Q: A phenylalanine sits beside a proline in a loop of the target, a Nudix hydrolase domain-containing protein from Euryarchaeota. A 91-residue minibinder is modelled against that spot.

Target sequence: MESYNKRIPEDRYTEFLKCMPQVSVELFLVDDGKVLLAKRVNKPLRGEWFWPGGRLYRGEKLEEAVHRIAREELSIEVKIEEQLGVYSHFWNESPFENVESVHTVNIVYRVRPVEDVKNINLDDQHEDYKFISEIEPGLHKYVKRYMNDSGIFD

Starting binder: MPEFKSKEEQKKYAAKEIDRAQNSVNMAAKGKLFYGGGISPYRIKMLYELLSGKESSMKKGQKIFEKYKKETKKDPENFNFKKWLKKEVKK

Here is the predicted structure of the unmutated complex.
């Protein structure tokens, strides 16, 4: 099945977003006890630090999506360590004028790089990245939730 | 990267992937990327390999990506990424 390579026209995609929750896969990437965040350039949370993540394509296995997203958004190879959990995110904005709200169901994977993190090169959805060693107070609640659930910082 | 049984099969696949990349560029210019679909150094590396039939590197993909970012800023809504990348590959 090749559905993850199939382009969805914008009007069909926005109608889907209005009617159905989107399944997404997110990367909780840990290197040397530090967690990766990337700075978003698009809505929702434009300009804020968040997890790398993307759509699960029709016909794509969960682990395939993890590796695809690591390659496409971070330009690195990763190893999957565990599935941390499944979380709903409710957004009151989107990048589409005709979509006022979005519901994503996010399957979160803890991953580690299998190469030097200096090799990270972001896609055009992100403008910067950082590794954090503690939960910073200004982070979005959804970002804090994964770190708390994982126990990464204790 | 799929394995191809013929050059014709590879050309068809490459044409589809470059068309999808053009749509990604158009969506990025409009601020409409949402949970994926961006242009990336990795995606450019893969497109280069598809178009040229040669192996490439992430370093080359990153160099072309940086050129892409500069070129699209000149006229974001009218950037012909497909034509531009084909020229970059032939260099």
């Amino acid at each position: 099945m090749e559905s993850y390579n199939k382009r969805i026209p914008e009007d069909r995609y926005t109608e889907f977003l209005k009617c159905m929750p989107q399944v997404s896969v997110e990367l909780f990437l840990v290197d040397d006890g530090k967690v990766l965040l990337a700075k978003r350039v698009n809505k929702p949370l434009r300009g804020e630090w968040f997890w790398p993540g993307g759509r699960l394509y029709r016909g794509e296995k969960l682990e395939e999506a993890v590796h695809r997203i690591a390659r496409e958004e971070l330009s690195i190879e990763v190893k999957i360590e565990e599935q941390l959990g499944v979380y709903s995110h409710f957004w009151n904005e989107s990048p589409f004028e005709n979509v006022e709200s979005v519901h994503t169901v996010n399957i979160v994977y803890r991953v580690r790089p299998v190469e030097d993190v200096k090799n990270i090169n972001l896609d055009d959805q992100h403008e910067d990245y950082k590794f954090i060693s503690e939960i910073e107070p200004g982070l979005h609640k959804y970002v804090k939730r994964y770190m708390n659930d994982s126990g990464i910082f204790d | 990267m799929p394995e191809f049984k013929s050059k014709e099969e590879q050309k068809k696949y490459a044409a589809k992937e470059i068309d999808r990349a053009q749509n990604s560029v158009n969506m990025a210019a409009k601020g409409k990327l949402f949970y994926g679909g961006g242009i990336s150094p990795y995606r450019i590396k893969m497109l280069y390999e598809l178009l040229s039939g040669k192996e490439s590197s992430m370093k080359k993909g990153q160099k072309i990506f940086e050129k892409y970012k500069k070129e699209t800023k000149k006229d974001p809504e009218n950037f012909n990424f497909k034509k531009w990348l084909k020229k970059e590959v032939k260099k």

How do they meet?

A: Every structure and every change in binding here is computed from a model of the interface, not measured. That phenylalanine, target Phe96, helps surround binder Phe34, in a loop between the binder's first two helices. Mutations always refer to the binder and their contact partners to the target. The parent is the best design so far.

Q: What does Lys32Tyr/Tyr35Thr/Ile39Tyr do? In that loop, Lys32 forms a salt bridge with Glu10, Tyr35 rests on Ser24, Gly54 and Thr104, and Ile39 hydrogen-bonds through its backbone to Asp124.

A: Computed binding goes down sharply, and no reliable pose emerges. Losing a charge pair and a large ring could both hurt, but the mutations cannot be judged separately.

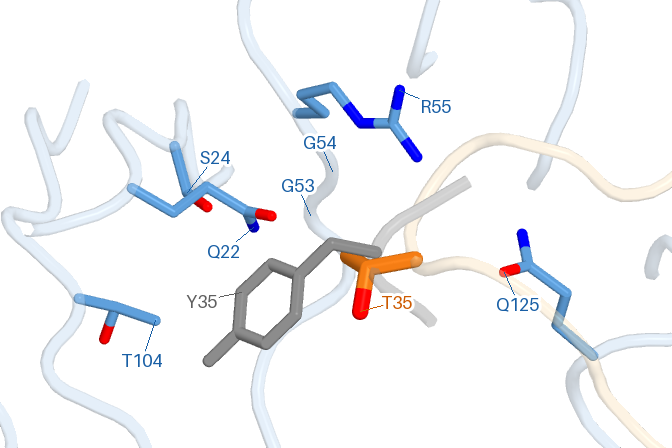
Tyr35Thr near Ser24, Gly54 and Arg55, with the old side chain gray, the new one orange and target residues blue. Only one of the repeated predictions is pictured each time, with dashes for its possible hydrogen bonds; the text goes by what most predictions agree on, which may be fewer bonds.

Q: And Lys32Val/Gly36His/Gly38His? Besides Lys32, this replaces two loop glycines: Gly36, whose backbone bonds to Gln125, and Gly38, which grazes Asp123 through Gln125.

A: It scores far below the parent in silico, with its placement uncertain. Glycine allows tight turns, so histidines may distort the loop. Valine also cannot pair with Glu10.

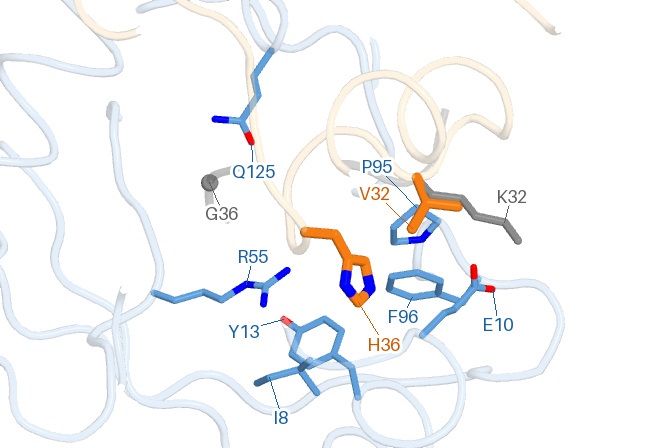
Gly36His and Lys32Val, overlaid on the parent's pose, near Glu10, Phe96 and Gln125.

Q: What about Lys32Ser/Ser40Asp? Lys32 lies against Phe96 as well as Glu10, while loop residue Ser40 bonds to the backbone of Glu72 and touches Asp123.

A: The variant falls far behind in the prediction and has no dependable pose. Plausibly, it gives up an attraction while pushing a negative charge between two acids.

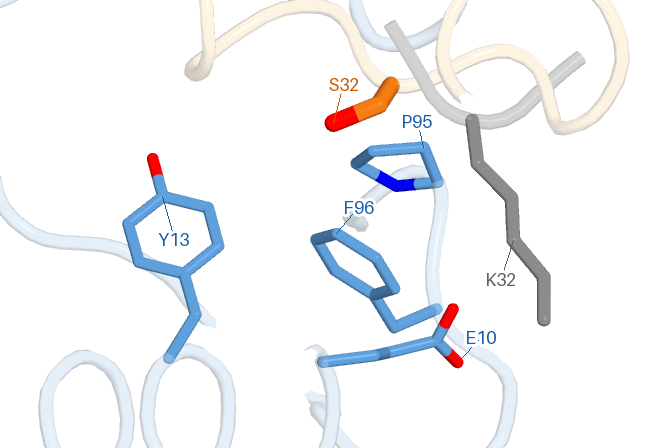
Lys32Ser beside Glu10, Tyr13 and Phe96.

Q: How does Asn23Gln/Phe34Tyr/Tyr42Asn fare? Asn23 in helix 1 touches Arg7, and Tyr42 in helix 2 touches Arg71. Phe34 nestles among Tyr13, Leu17, Pro44, Pro95, Phe96 and Val102.

A: It underperforms badly in silico, without a clear docking position. Phe34's surroundings are largely nonpolar and may not tolerate a hydroxyl, though either other mutation could contribute.

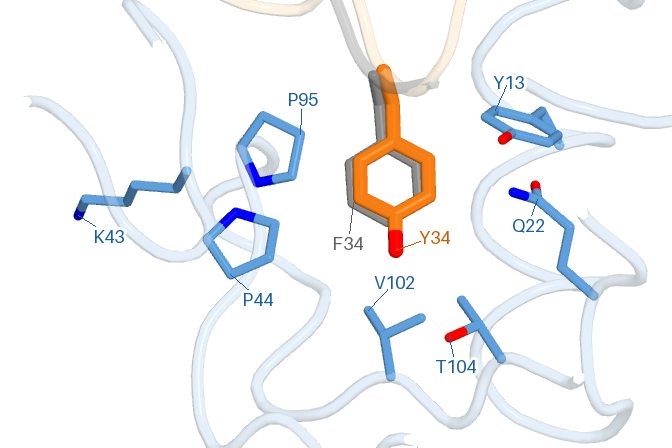
Phe34Tyr among Tyr13, Pro44, Pro95 and Val102.

Q: Suppose the combination is Phe34Tyr/Gln62Arg/Phe65Asp. In helix 3, Gln62 meets Asn121, and Phe65 covers Asp123 and Asp124.

A: Computed binding drops steeply and the pose is unresolved. The hydroxyl is again a suspect, but so is an aspartate facing two target aspartates.

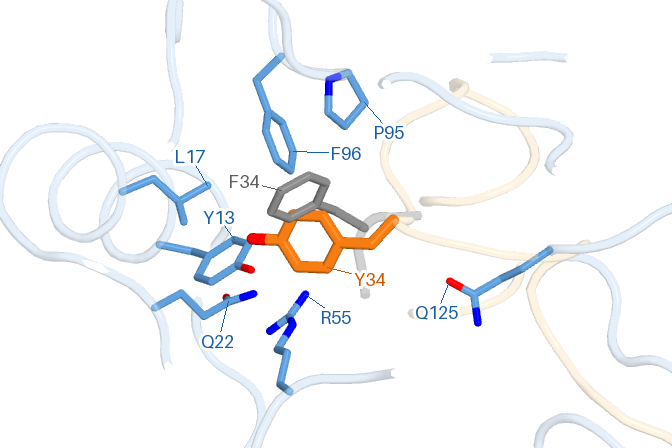
Phe34Tyr, superimposed on the parent's pose, near Tyr13, Leu17 and Phe96.

Q: What happens with Ile39Leu alone? Ile39 holds Asp124 through backbone hydrogen bonds.

A: This variant comes out ahead in the prediction and becomes the parent. Leu39 keeps the backbone-to-backbone bond, though not the other one, and binder Leu33 now touches Asp124. These contacts hardly explain the gain; perhaps moving the side chain's branch away from the backbone lets the loop settle.

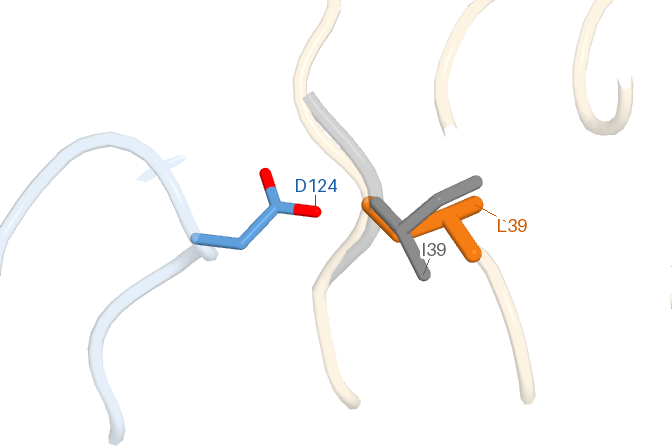
Ile39Leu next to Asp124.

Q: And Asn23Trp/Gly38His? In this parent Asn23 has no consistent partner, and Gly38 only brushes the stretch around Asp124.

A: It scores well below the parent in silico, and the model cannot place it firmly. Both variants containing His38 fare poorly, suggesting little room there, but neither isolates it.

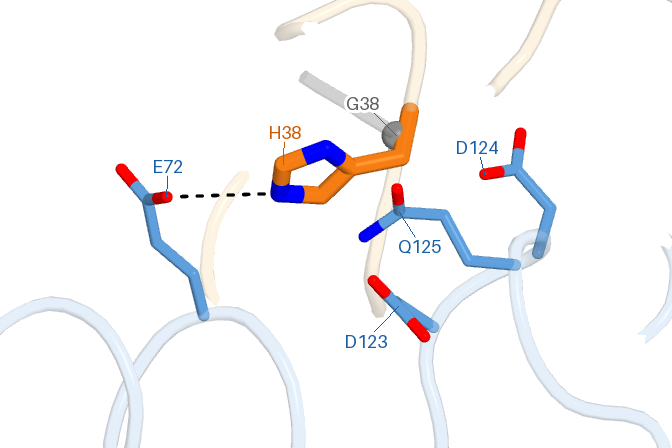
Gly38His near Glu72, Asp123, Asp124 and Gln125.

Q: What does Gly31Tyr do? This loop glycine makes only glancing contact with Asn42 and Pro95.

A: Computed binding goes down heavily, leaving no trustworthy pose. Here one mutation is responsible. The loop probably needs glycine's backbone freedom or lacks space for a ring.

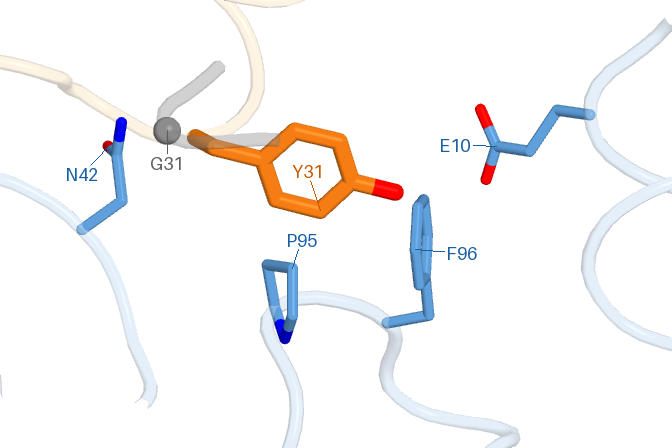
Gly31Tyr, overlaid on the parent's pose, near Asn42, Pro95 and Phe96.

Q: How about Leu39Val/Pro41Ser? Leu39 pairs its backbone with Asp124, and Pro41, at the start of helix 2, rests on Asn121.

A: The prediction puts it far behind, with no settled arrangement. Valine branches close to the backbone, as isoleucine does, and serine lacks proline's rigidity; together they may unsettle the entry to the helix.

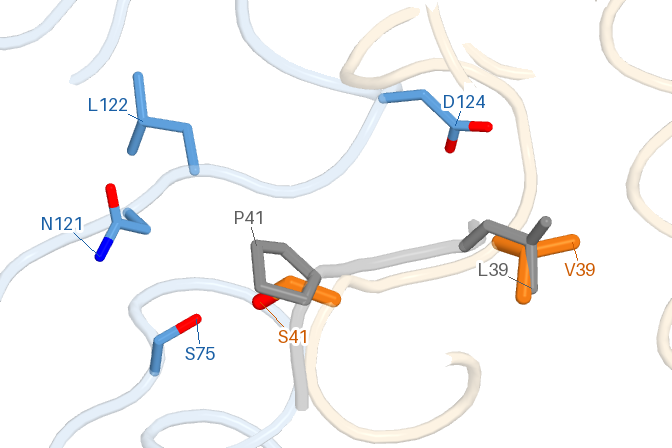
Pro41Ser and Leu39Val, superimposed on the parent's pose, near Asn121, Leu122 and Asp124.

Q: And Tyr35Trp/Lys69His? Tyr35 lies on Ser24, Gly54 and Thr104, bonds to Trp91, and pairs its backbone with Arg55. Lys69, in helix 3, has no lasting contact.

A: It outperforms the parent in silico, and both mutations carry forward. Trp35 keeps the Arg55 pairing, packs against Arg40, Pro44, Gly54 and Trp91, and adds a backbone bond to Gln125. His69 hydrogen-bonds to Asp124, and binder Arg20 gains a salt bridge with Glu72. The broader ring may fill its space better, but His69 could share the credit.

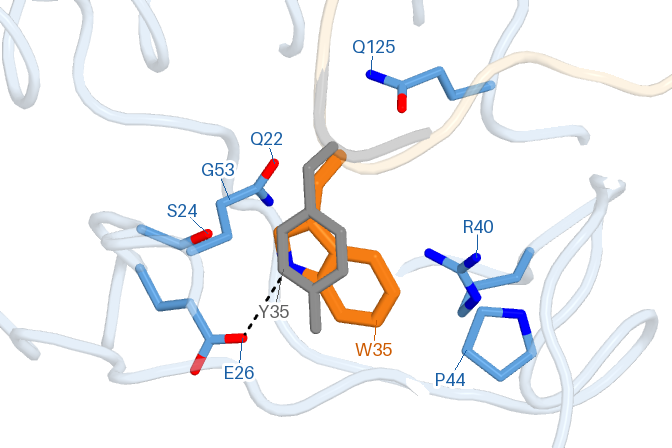
Tyr35Trp near Ser24, Arg40, Pro44 and Gln125.

Q: What of Glu3Ser/Tyr13Phe/Leu39Lys? Binder Glu3, near the N-terminus, and binder Tyr13, in helix 1, have no regular target contacts. Leu39 still bonds to Asp124.

A: Computed binding falls a long way, and the pose becomes uncertain. Lysine beside an aspartate sounds attractive, but this contact runs through the backbone, and leucine may help shape the loop. The other mutations could affect the fold.

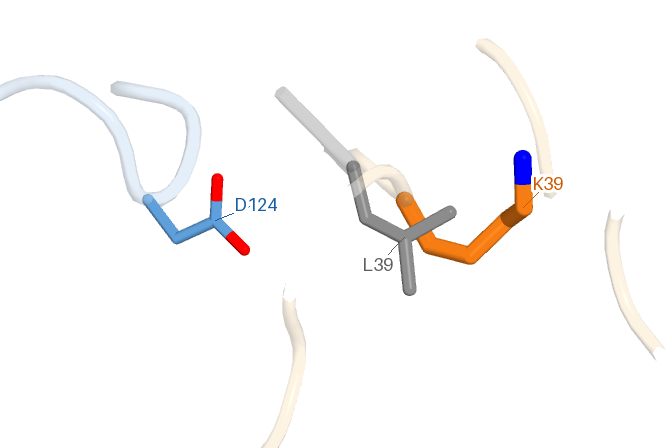
Leu39Lys beside Asp124.

Q: What does Arg20Asp/Asn23Phe/Ala28His do in helix 1? Arg20 pairs with Glu72 but sits close to the positive Lys6. Asn23 touches Arg7 here, and Ala28 touches Asp124.

A: It scores above the parent in silico and replaces it. Asp20 still touches Lys6 and forms a salt bridge with Arg7, Phe23 spreads across Lys6, Arg7 and Ile8, and His28 stays against Asp124. Matching this basic segment's charge and covering its nonpolar parts probably both help, even though binder Arg43 now approaches Lys6.

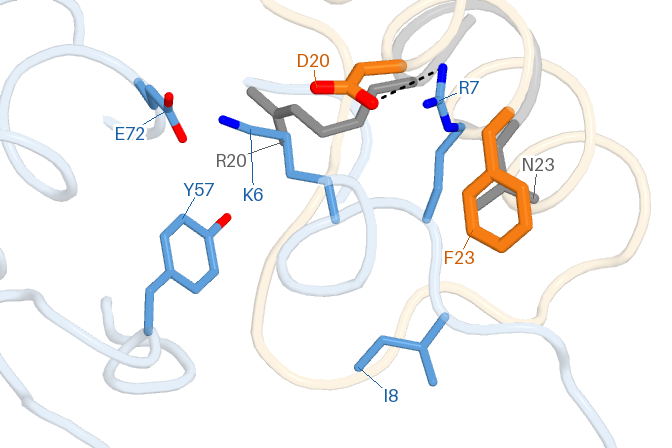
Arg20Asp and Asn23Phe near Lys6, Arg7, Ile8 and Glu72.

Q: And Phe23Leu/Leu33Pro? Phe23 covers Lys6 through Ile8. In the loop, Leu33 touches Asp124 and Gln125 and makes a backbone bond to Asn42.

A: The variant underperforms by a wide margin in silico, and the binder shifts. Leu23 just skims Arg7, while Pro33 rests on Asn42 and Pro95. Binder Lys32 loses its packing on Glu10 and Phe96, and Phe34 leaves target Tyr13. New contacts, including Trp35 with Ile8, apparently do not compensate. Proline's constrained backbone, which lacks an amide hydrogen, may redirect the loop.

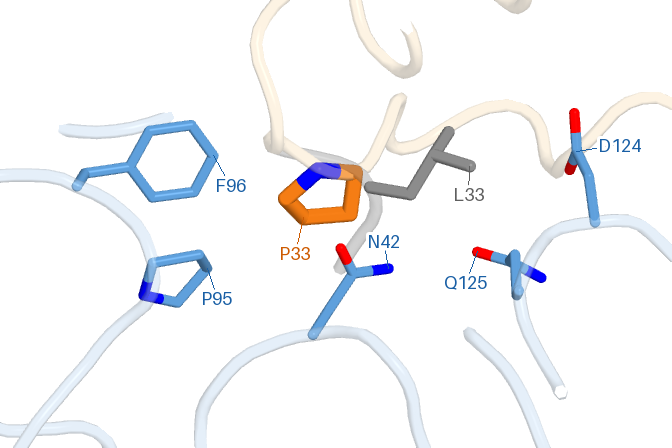
Leu33Pro near Asn42, Pro95, Asp124 and Gln125.

Q: How does His28Tyr/Lys32Phe compare? His28 lies against Asp124, and Lys32 against Phe96 and its charge partner Glu10.

A: It comes out far behind in the prediction. Tyr28 keeps Asp124, Phe32 packs on Pro95 and Phe96, and binder Lys30 takes over the Glu10 salt bridge. However, Leu33 loses its bond to Asn42, and Phe34 loses Leu17 and its backbone bond to Arg55. The added rings seem to unseat the loop, which a replacement salt bridge does not remedy.

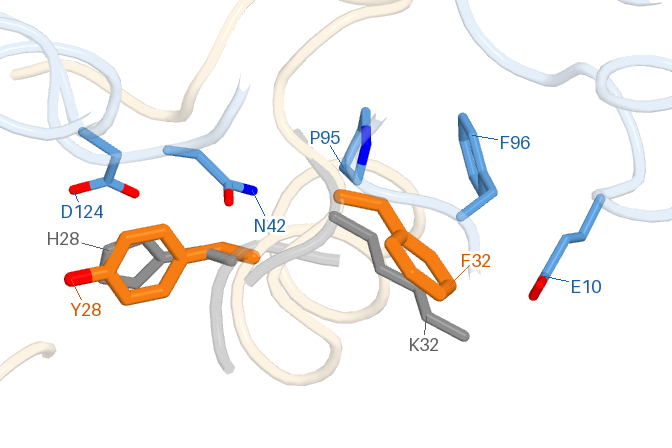
Lys32Phe and His28Tyr near Glu10, Pro95, Phe96 and Asp124.

Q: What about Phe23Glu/Met27Lys/Arg43Gln? Phe23 spans Lys6 through Ile8, and Met27 in helix 1 has no stable partner. Arg43 in helix 2 touches Glu72 and the like-charged Lys6.

A: Computed binding goes down markedly, with no convincing pose. Glutamate suits the nearby charges, so the loss may reflect the missing ring, although the other mutations cloud that reading.

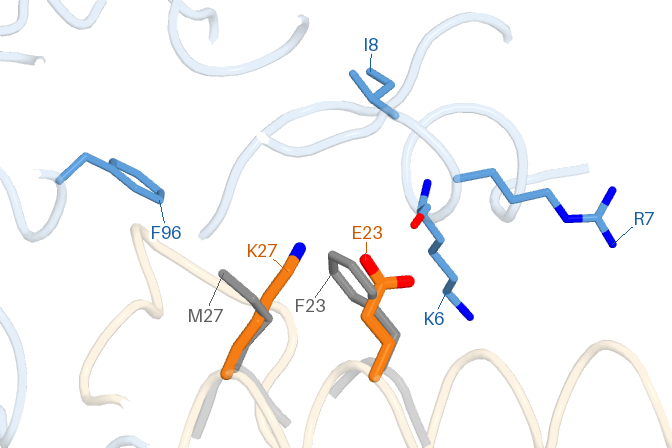
Phe23Glu and Met27Lys near Lys6, Arg7, Ile8 and Phe96.

Q: And Arg43Asp/His69Trp? Arg43 sits between Lys6 and Glu72, and His69 hydrogen-bonds to Asp124.

A: It scores far below the parent in silico and cannot be positioned reliably. Aspartate may trade repulsion from Lys6 for repulsion from Glu72, while tryptophan may be too bulky to preserve histidine's bond.

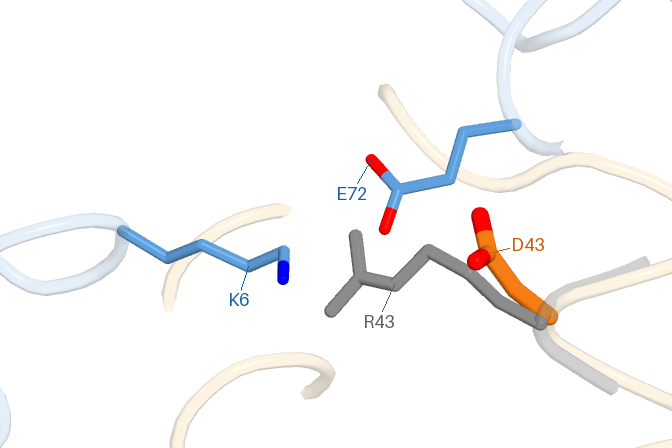
Arg43Asp, overlaid on the parent's pose, near Lys6 and Glu72.

Q: Which design is best overall?

A: The one carrying Arg20Asp/Asn23Phe/Ala28His/Tyr35Trp/Ile39Leu/Lys69His. It far outperforms the starting binder in silico, and its interface is predicted with confidence.

Its sequence: MPEFKSKEEQKKYAAKEIDDAQFSVNMHAKGKLFWGGGLSPYRIKMLYELLSGKESSMKKGQKIFEKYHKETKKDPENFNFKKWLKKEVKK

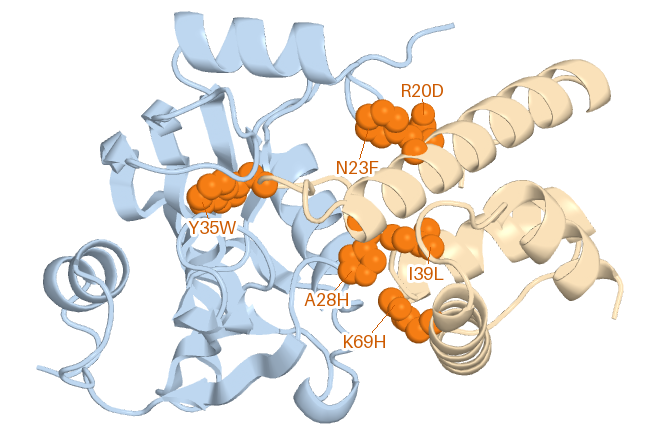
The whole final complex, with the target pale blue, the binder pale orange and side chains that differ from the start as orange spheres.

Q: What does this target want from a binder?

A: The predictions favor an interface built around the binder's loop. Phe34 fills the nonpolar pocket by target Tyr13 and Phe96, and Trp35 lays a broad ring against Arg40, Phe50, Gly54 and Trp91. Lys32 supplies a positive charge for Glu10. Backbone bonds from binder positions 33 to 36 and Leu39 engage target Asn42, Arg55, Gln125 and Asp124.

Around the loop, they favor an acid at 20 and a phenylalanine at 23 facing the target's Lys6 to Ile8 segment, plus a compact hydrogen-bonding side chain at 69 for Asp124.

They disfavor bulk at Gly31 and probably at Gly36 and Gly38, along with proline at 33, a hydroxyl on Phe34, replacing Lys32, and acids facing target Glu72, Asp123 or Asp124. Only Ile39Leu and Gly31Tyr appear alone, so the other preferences are inferences from combinations.